Interviewer: The target is the transcription regulator PadR N-terminal domain-containing protein from Halobacteriales: MLFDDEAFQFRESLVKQNLDEILLLLVAHRSADTHGKGLMTDLVTVFDTHLSPGTVYPRLHDLESDGYLDVQELVRTKEYQVAHTDALVERITAAMEQHLALGLFFRAALDDLD

The starting nanobody, numbered sequentially along its chain, is: EVQLVESGGGLVQPGGSLRLSCAASGFPIIFLTLSWVRQAPGKGLEWIGTISIVGTTYYNPSLKSLVTISRDNSKNTLYLQMNSLRAEDTATYYCAASPAGVVTSDPGLLRYWGQGTTVTVSS

Computed backbone of the complex, before any changes:
Amino acid sequence: MLFDDEAFQFRESLVKQNLDEILLLLVAHRSADTHGKGLMTDLVTVFDTHLSPGTVYPRLHDLESDGYLDVQELVRTKEYQVAHTDALVERITAAMEQHLALGLFFRAALDDLD
Amino acid sequence: EVQLVESGGGLVQPGGSLRLSCAASGFPIIFLTLSWVRQAPGKGLEWIGTISIVGTTYYNPSLKSLVTISRDNSKNTLYLQMNSLRAEDTATYYCAASPAGVVTSDPGLLRYWGQGTTVTVSS
């Protein structure tokens, strides 16, 4: 779908609501330097979204605690990697299905309003 | 930080074809919207086209029949195929990247830029 470039920007609230899934994907596709500062830079690159460490790091902690990420502690930083690719795929698929279903709900409502 | 480097420019005869490459590093292009823009000598920037993260292409209507944009995510590379080249296609060609979902024909809104590769069409 083509958007008017002056009208479209990702909303920070949408990125925050999906932050776990976004972080997992960013970790999965990095080849190196998968630390928190790098991931915050990635959020700017992909979504133009400037989130604080206080928003991002708790999600990384919970993802590690829940078994989605492994953490290696280095001298001055933590590096992350995906623990289980099948769990990642399952989680991303579920998120995708939720957003598509909600989009279809809105589309049907708009068709009715016409 | 994503870095973009164009290559494949050079001298080509009128009527010829040329394929430009844009190698990306520092970030996977699978998450980025990618564009080609050109600047003829003494002229402003002209948007050529854009390819979305899912591979949908959008072209400047005046150039649509002459160009094809493609991406190879496994090689982290963007391509521009140009056919039936004419002297007016002489320009510096730039690749550019934008956040996912951002498709624009305005070069001023493109976020990350390569240094450009020069194409000269001359007999």
């Amino acid at each position: 779908m083509l958007f008017d470039d002056e009208a479209f920007q990702f909303r920070e609230s949408l990125v925050k609501q999906n932050l776990d899934e976004i972080l997992l994907l960013l970790v999965a596709h990095r080849s190196a330097d998968t630390h928190g500062k790098g991931l915050m830079t990635d959020l700017v690159t992909v979504f133009d979204t400037h989130l604080s460490p206080g928003t991002v790091y708790p999600r990384l902690h919970d993802l590690e605690s829940d078994g989605y990420l492994d953490v290696q502690e280095l001298v001055r930083t933590k590096e992350y990697q995906v623990a289980h690719t099948d769990a990642l795929v399952e989680r991303i698929t579920a998120a995708m299905e939720q957003h598509l279903a909600l989009g279809l709900f809105f589309r049907a409502a708009l068709d009715d309003l016409d | 930080e994503v870095q973009l480097v164009e290559s494949g420019g050079g001298l080509v005869q009128p009527g010829g074809s040329l394929r430009l490459s844009c190698a990306a590093s520092g970030f996977p292009i699978i998450f980025l919207t990618l564009s080609w823009v050109r600047q003829a000598p003494g002229k402003g920037l002209e948007w050529i086209g854009t390819i979305s993260i899912v591979g949908t292409t959008y072209y400047n209507p005046s150039l649509k029949s002459l160009v094809t944009i493609s991406r190879d995510n496994s090689k982290n590379t963007l391509y521009l195929q140009m056919n039936s080249l004419r002297a007016e296609d002489t320009a510096t060609y730039y690749c550019a990247a934008s956040p996912a979902g951002v498709v624009t024909s305005d070069p001023g809104l493109l976020r990350y830029w390569g240094q450009g590769t020069t194409v000269t069409v001359s007999s």

Designer: Every structure and binding outcome here comes from prediction, not measurement.

Interviewer: Is I30N+F31T+Y112L in the binder favourable or unfavourable for binding?

Designer: Strongly unfavourable, the prediction says. Originally, binder F31 in CDR1 nestles against target L25, L26, H29 and V46, while binder I30 meets target H29 and binder Y112 meets target T45. The variant cannot be placed reliably. Losing hydrophobic bulk in CDR1 is a plausible cause, but no mutation is isolated. The starting design remains the incumbent.

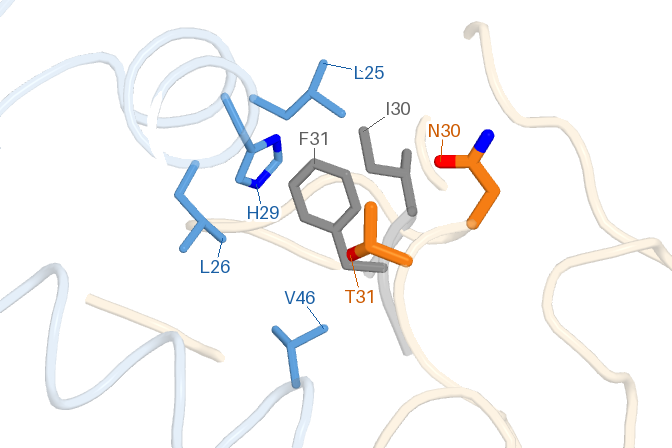
F31T and I30N beside target L25, L26, H29 and V46, with old side chains gray, new ones orange and target residues blue. Throughout, dashed lines are the polar contacts of just the one model drawn; a bond that most other predictions lack is treated as absent in the text.

Interviewer: Should F27L+S52N+V102R be considered a downgrade from the incumbent?

Designer: No, a predicted upgrade, and all three carry forward. Binder L27 keeps the phenylalanine's contacts with target D42, T45 and V46, and binder N52 now grazes target F3. In CDR3, V102 rested against target F8; arginine hydrogen-bonds to that residue's backbone and forms a salt bridge with target D48, which may drive the gain. Binder V2, P28 and I53 also pick up target T45, H29 and F3, respectively.

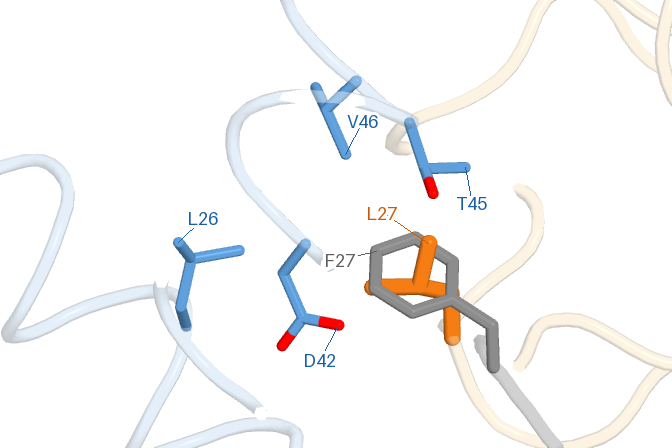
F27L with target L26, D42, T45 and V46.

Interviewer: True or false: I53W strengthens binding to the target.

Designer: False; predicted binding gets weaker. This CDR2 position trades target F3 for F10 and V46, and binder R102 loses its salt bridge to target D48. The bulky indole may gain its packing by disturbing the neighbouring loop.

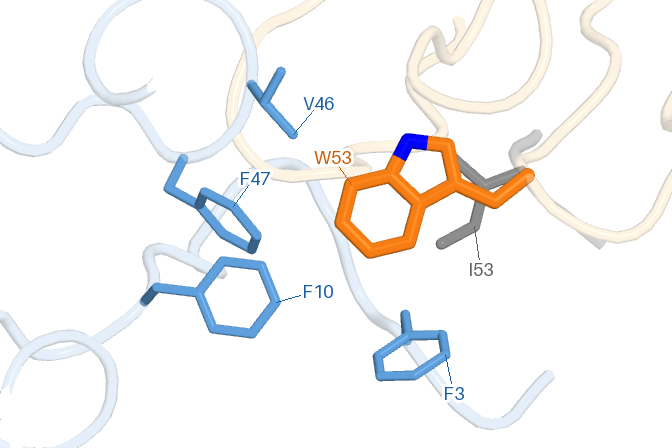
I53W with target F3, F10, V46 and F47.

Interviewer: Would N52L+I53L+R111K boost the incumbent's affinity?

Designer: No, computed affinity goes down. Binder position 52 still only grazes target F3, while L53 loses isoleucine's packing there. Binder K111 lacks arginine's salt bridge to target D48, and binder T104 leaves target E6. Even conservative swaps change shape and reach, though the blame cannot be divided here.

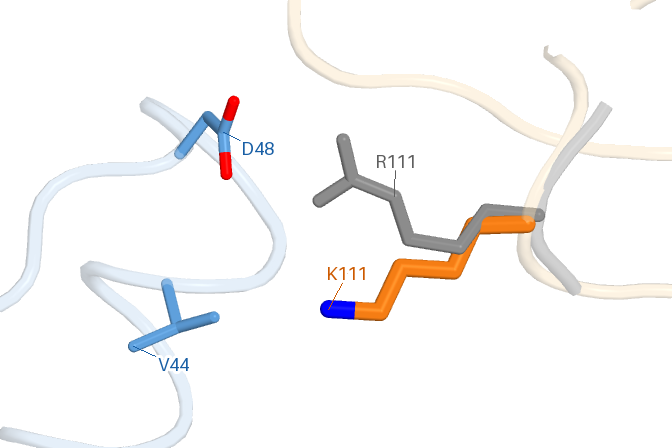
R111K with target V44 and D48.

Interviewer: Judge N52F+I53A+T56I: does binding drop?

Designer: Yes, it drops sharply in the prediction. Binder F52 sits more fully against target F3, but A53 gives up that contact, and position 56 has no stable partner before or after. Binder V2, L27 and T104 also lose target T45, V46 and E6, respectively. The added ring apparently cannot repay these scattered losses.

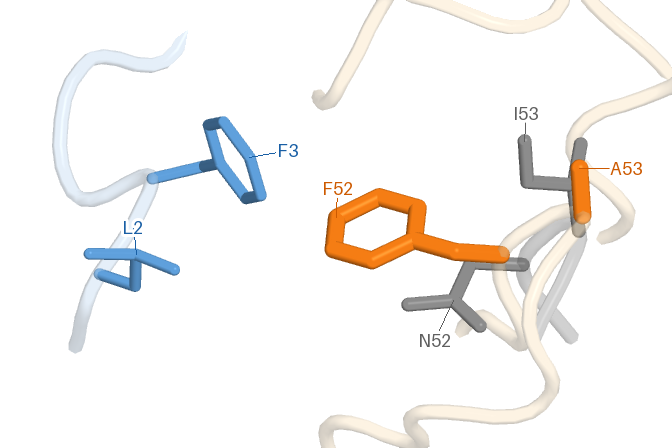
N52F and I53A with target L2 and F3.

Interviewer: With F31E+T56A+A100V, does the binder become less sticky?

Designer: Yes, it is predicted to be far less sticky, with no dependable binding arrangement. Binder F31 faced the largely hydrophobic patch around target L26, where burying glutamate should be costly. Binder A100 made a backbone hydrogen bond with target V46, which branched valine might crowd, while binder T56 had no lasting contact. Both explanations are inferences.

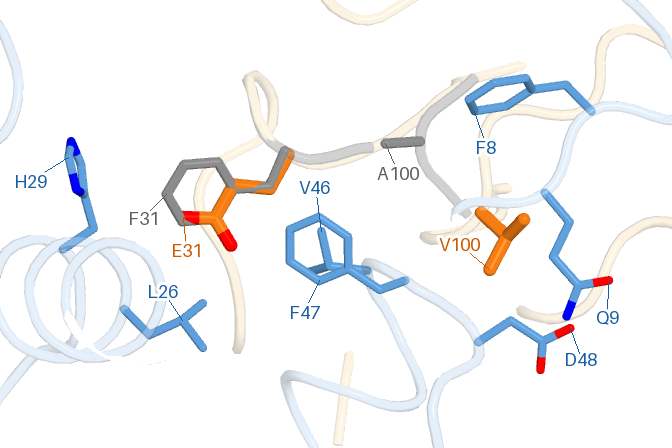
F31E and A100V, overlaid on the earlier design's pose, with target F8, Q9, L26, H29, V46, F47 and D48.

Interviewer: Is V103K favourable or unfavourable?

Designer: Unfavourable, as modelled. The binder's valine lay against target F3; lysine merely skims F3 and the acidic D4, D5 and E6, without a salt bridge. Binder F31 also loses target L25. A positive charge near acids seems a poor exchange for packing unless it actually pairs.

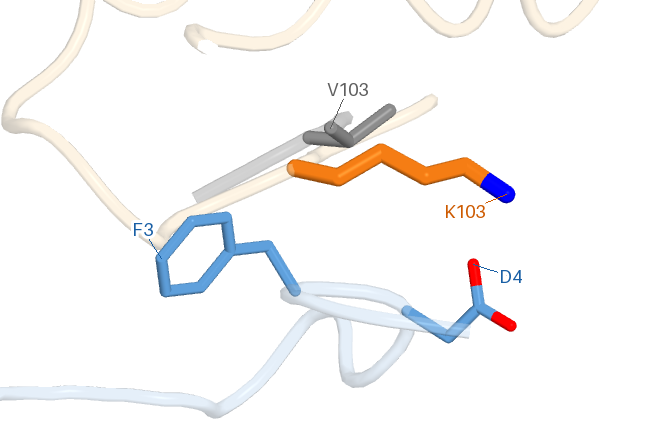
V103K with target F3 and D4.

Interviewer: Is Y58I a downgrade?

Designer: No, essentially a lateral move in predicted binding, so the incumbent stays. Binder Y58's contact with target D4 disappears, as do those of binder I53, P99 and T104 with target F3, D48 and E6, respectively. The contacts don't explain why this costs so little.

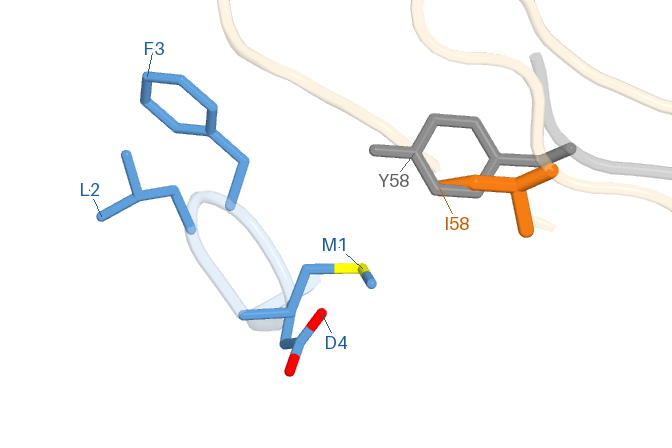
Y58I with target M1, L2, F3 and D4.

Interviewer: True or false: Y112Q strengthens binding.

Designer: False; binding is expected to weaken. The binder's tyrosine leans on target T45, whereas glutamine hardly reaches it. A broad ring probably covers that helix surface better than a flexible amide does.

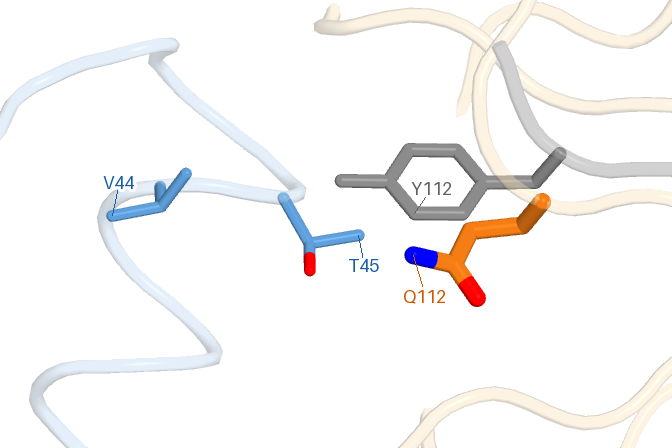
Y112Q with target V44 and T45.

Interviewer: True or false: G101F would boost affinity.

Designer: True, predicted affinity goes up, making this the incumbent. The binder's glycine only brushed target F3, D5 and F8. Phenylalanine settles among target F3, F8 and F10, plausibly filling out an aromatic cluster. Binder R102 adds a hydrogen bond to target Q9 and packing against D48, although binder I53 lets go of target F3.

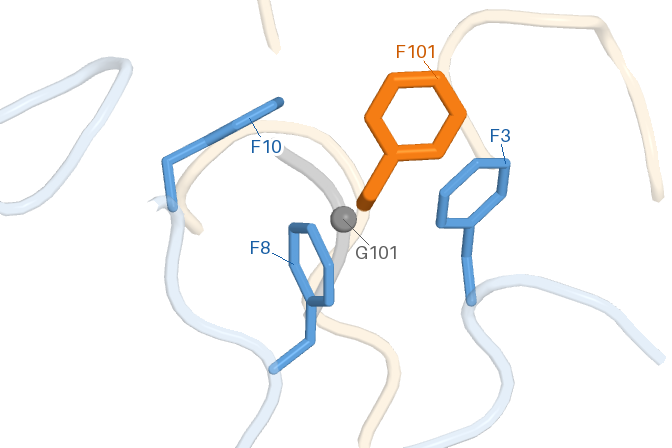
G101F with target F3, F8 and F10.

Interviewer: Judge I30L+T33S+S105R: does binding drop?

Designer: No, computed binding climbs, and all three join the incumbent. Binder S105 scarcely met target E6; arginine lies against it, forming a salt bridge and a backbone hydrogen bond. Binder L30 firms up a faint contact with target H29, while binder position 33 still has no steady partner. The charge pair is an attractive explanation, but this step doesn't isolate it.

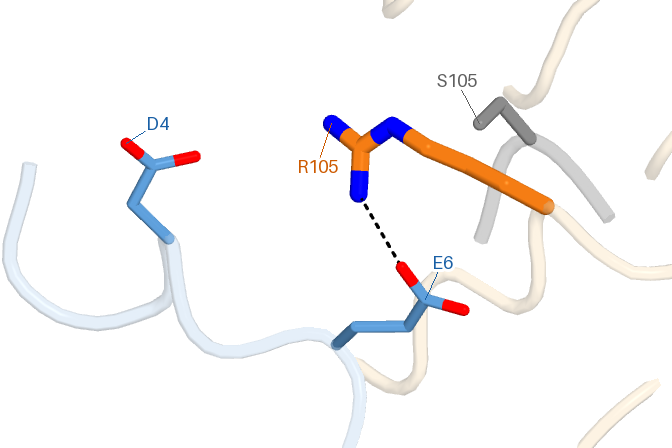
S105R with target D4 and E6.

Interviewer: Does F101G+R102L+R105S make the binder less sticky?

Designer: Yes, much less sticky in the prediction. Binder G101 retains only glancing contact with target F3 and F8. Binder L102 forfeits arginine's bonds to target F8, Q9 and D48, and binder S105 hydrogen-bonds to target E6 without the salt bridge. Removing aromatic packing and charge pairing together probably accounts for the size of the loss.

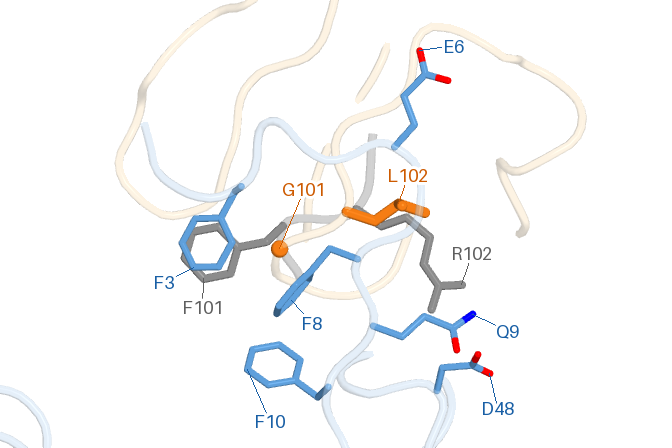
R102L and F101G with target F3, E6, F8, Q9, F10 and D48.

Interviewer: Is F101R favourable or unfavourable?

Designer: It is predicted to be highly unfavourable. The binder's ring sat among target F3, F8 and F10, and with arginine no trustworthy complex emerges. Phenylalanine outperforms both glycine and arginine here, suggesting that this site wants nonpolar bulk.

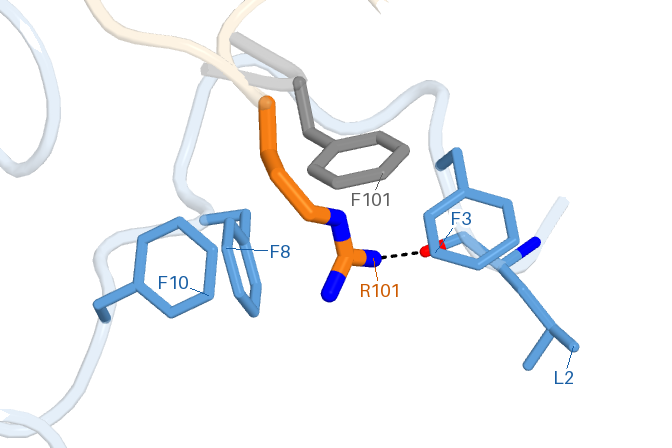
F101R with target L2, F3, F8 and F10.

Interviewer: Should P99F+A100L+R102M count as a downgrade?

Designer: Yes, a large predicted downgrade. Binder F99 adds target Q9 and V46 to proline's contacts with F47 and D48. Binder L100 keeps its backbone bond and gains packing against target F10, V46 and F47, and binder Y112 gains a hydrogen bond to target T45. But binder M102 loses arginine's whole network, binder F31 leaves target L25, and binder L32 leaves target T45 and V46. The extra bulk may push CDR1 away while the polar anchor disappears.

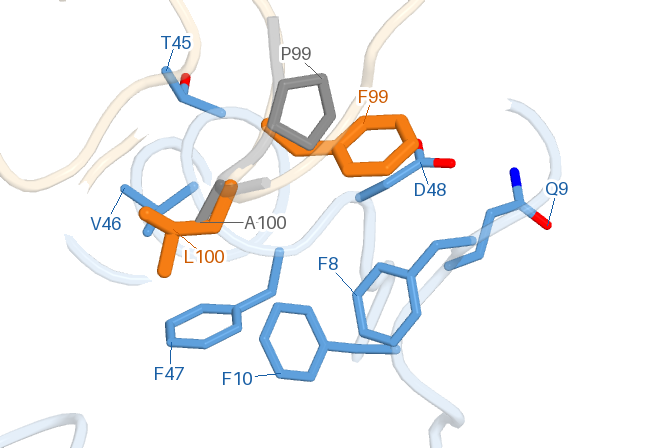
P99F and A100L with target F8, Q9, F10, T45, V46, F47 and D48.

Interviewer: True or false: L27H strengthens binding.

Designer: False; modelled binding is essentially unchanged, so leucine stays. Histidine keeps target D42 but loses T45 and V46, which suggests this binder position is fairly tolerant.

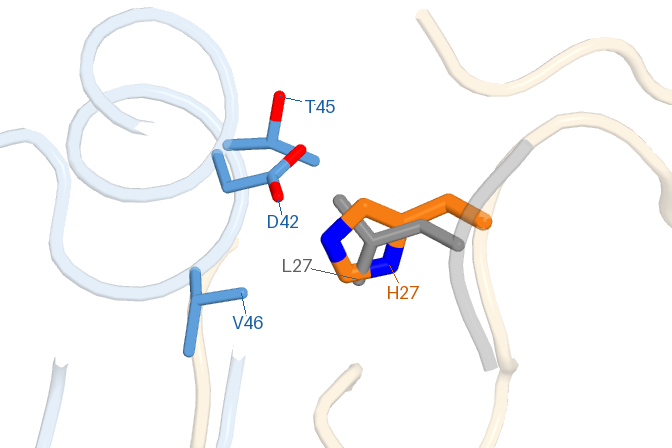
L27H with target D42, T45 and V46.

Interviewer: Would S98D+R105K+D106Y boost affinity?

Designer: No, expected affinity goes down. Binder K105 loses arginine's hold on target E6 and just brushes D5. Binder position 98 still grazes target T45, while Y106 loses aspartate's faint touch on target E6. Binder L32 also leaves target V46, and binder R102 loses its hydrogen bond to target Q9 and packing against D48. Lysine may be unable to reproduce arginine's bonding geometry, though the other mutations could contribute.

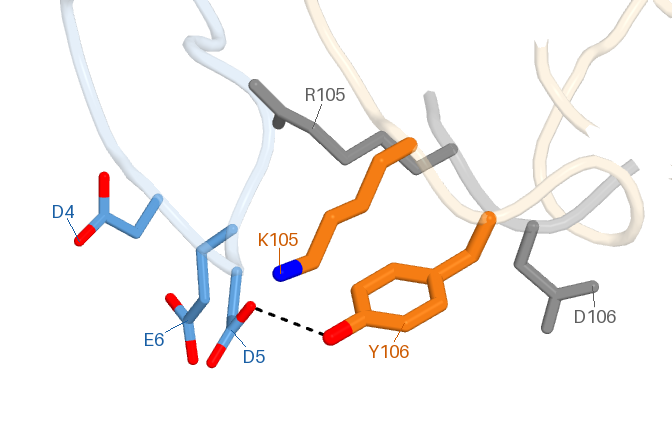
R105K and D106Y with target D4, D5 and E6.

Interviewer: Which design comes out best overall?

Designer: The one carrying F27L+I30L+T33S+S52N+G101F+V102R+S105R, predicted to bind far better than the start, with a confidently modelled interface: EVQLVESGGGLVQPGGSLRLSCAASGLPILFLSLSWVRQAPGKGLEWIGTINIVGTTYYNPSLKSLVTISRDNSKNTLYLQMNSLRAEDTATYYCAASPAFRVTRDPGLLRYWGQGTTVTVSS

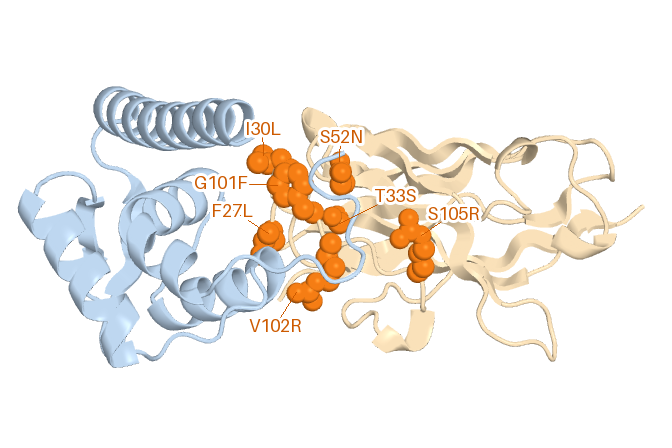
The whole final complex, with the target pale blue, the binder pale orange and side chains that differ from the start as orange spheres.

Interviewer: What does this target want from a binder?

Designer: The predictions favour hydrophobic cover on its helices. Binder F31 sits against target L25, L26, H29 and V46, flanked by binder L27, P28, L30 and L32, and the ring of binder Y112 covers target T45. Compact P99 and A100 in the binder hold CDR3 along target V46 to D48.

On the target's loops, they favour an aromatic ring at binder 101 among target F3, F8 and F10, the preference best supported by single mutations. They also favour arginines at binder 102 and 105, paired with target D48 and E6, although that evidence comes from combined mutations. Binder positions 27 and 58 look more forgiving.

They argue against glycine or arginine at binder 101, lysine at 103, tryptophan at 53 and glutamine at 112. Less directly, they discourage polar replacements for binder F31, extra bulk at 99 and 100, and swapping a salt-bridging arginine for lysine.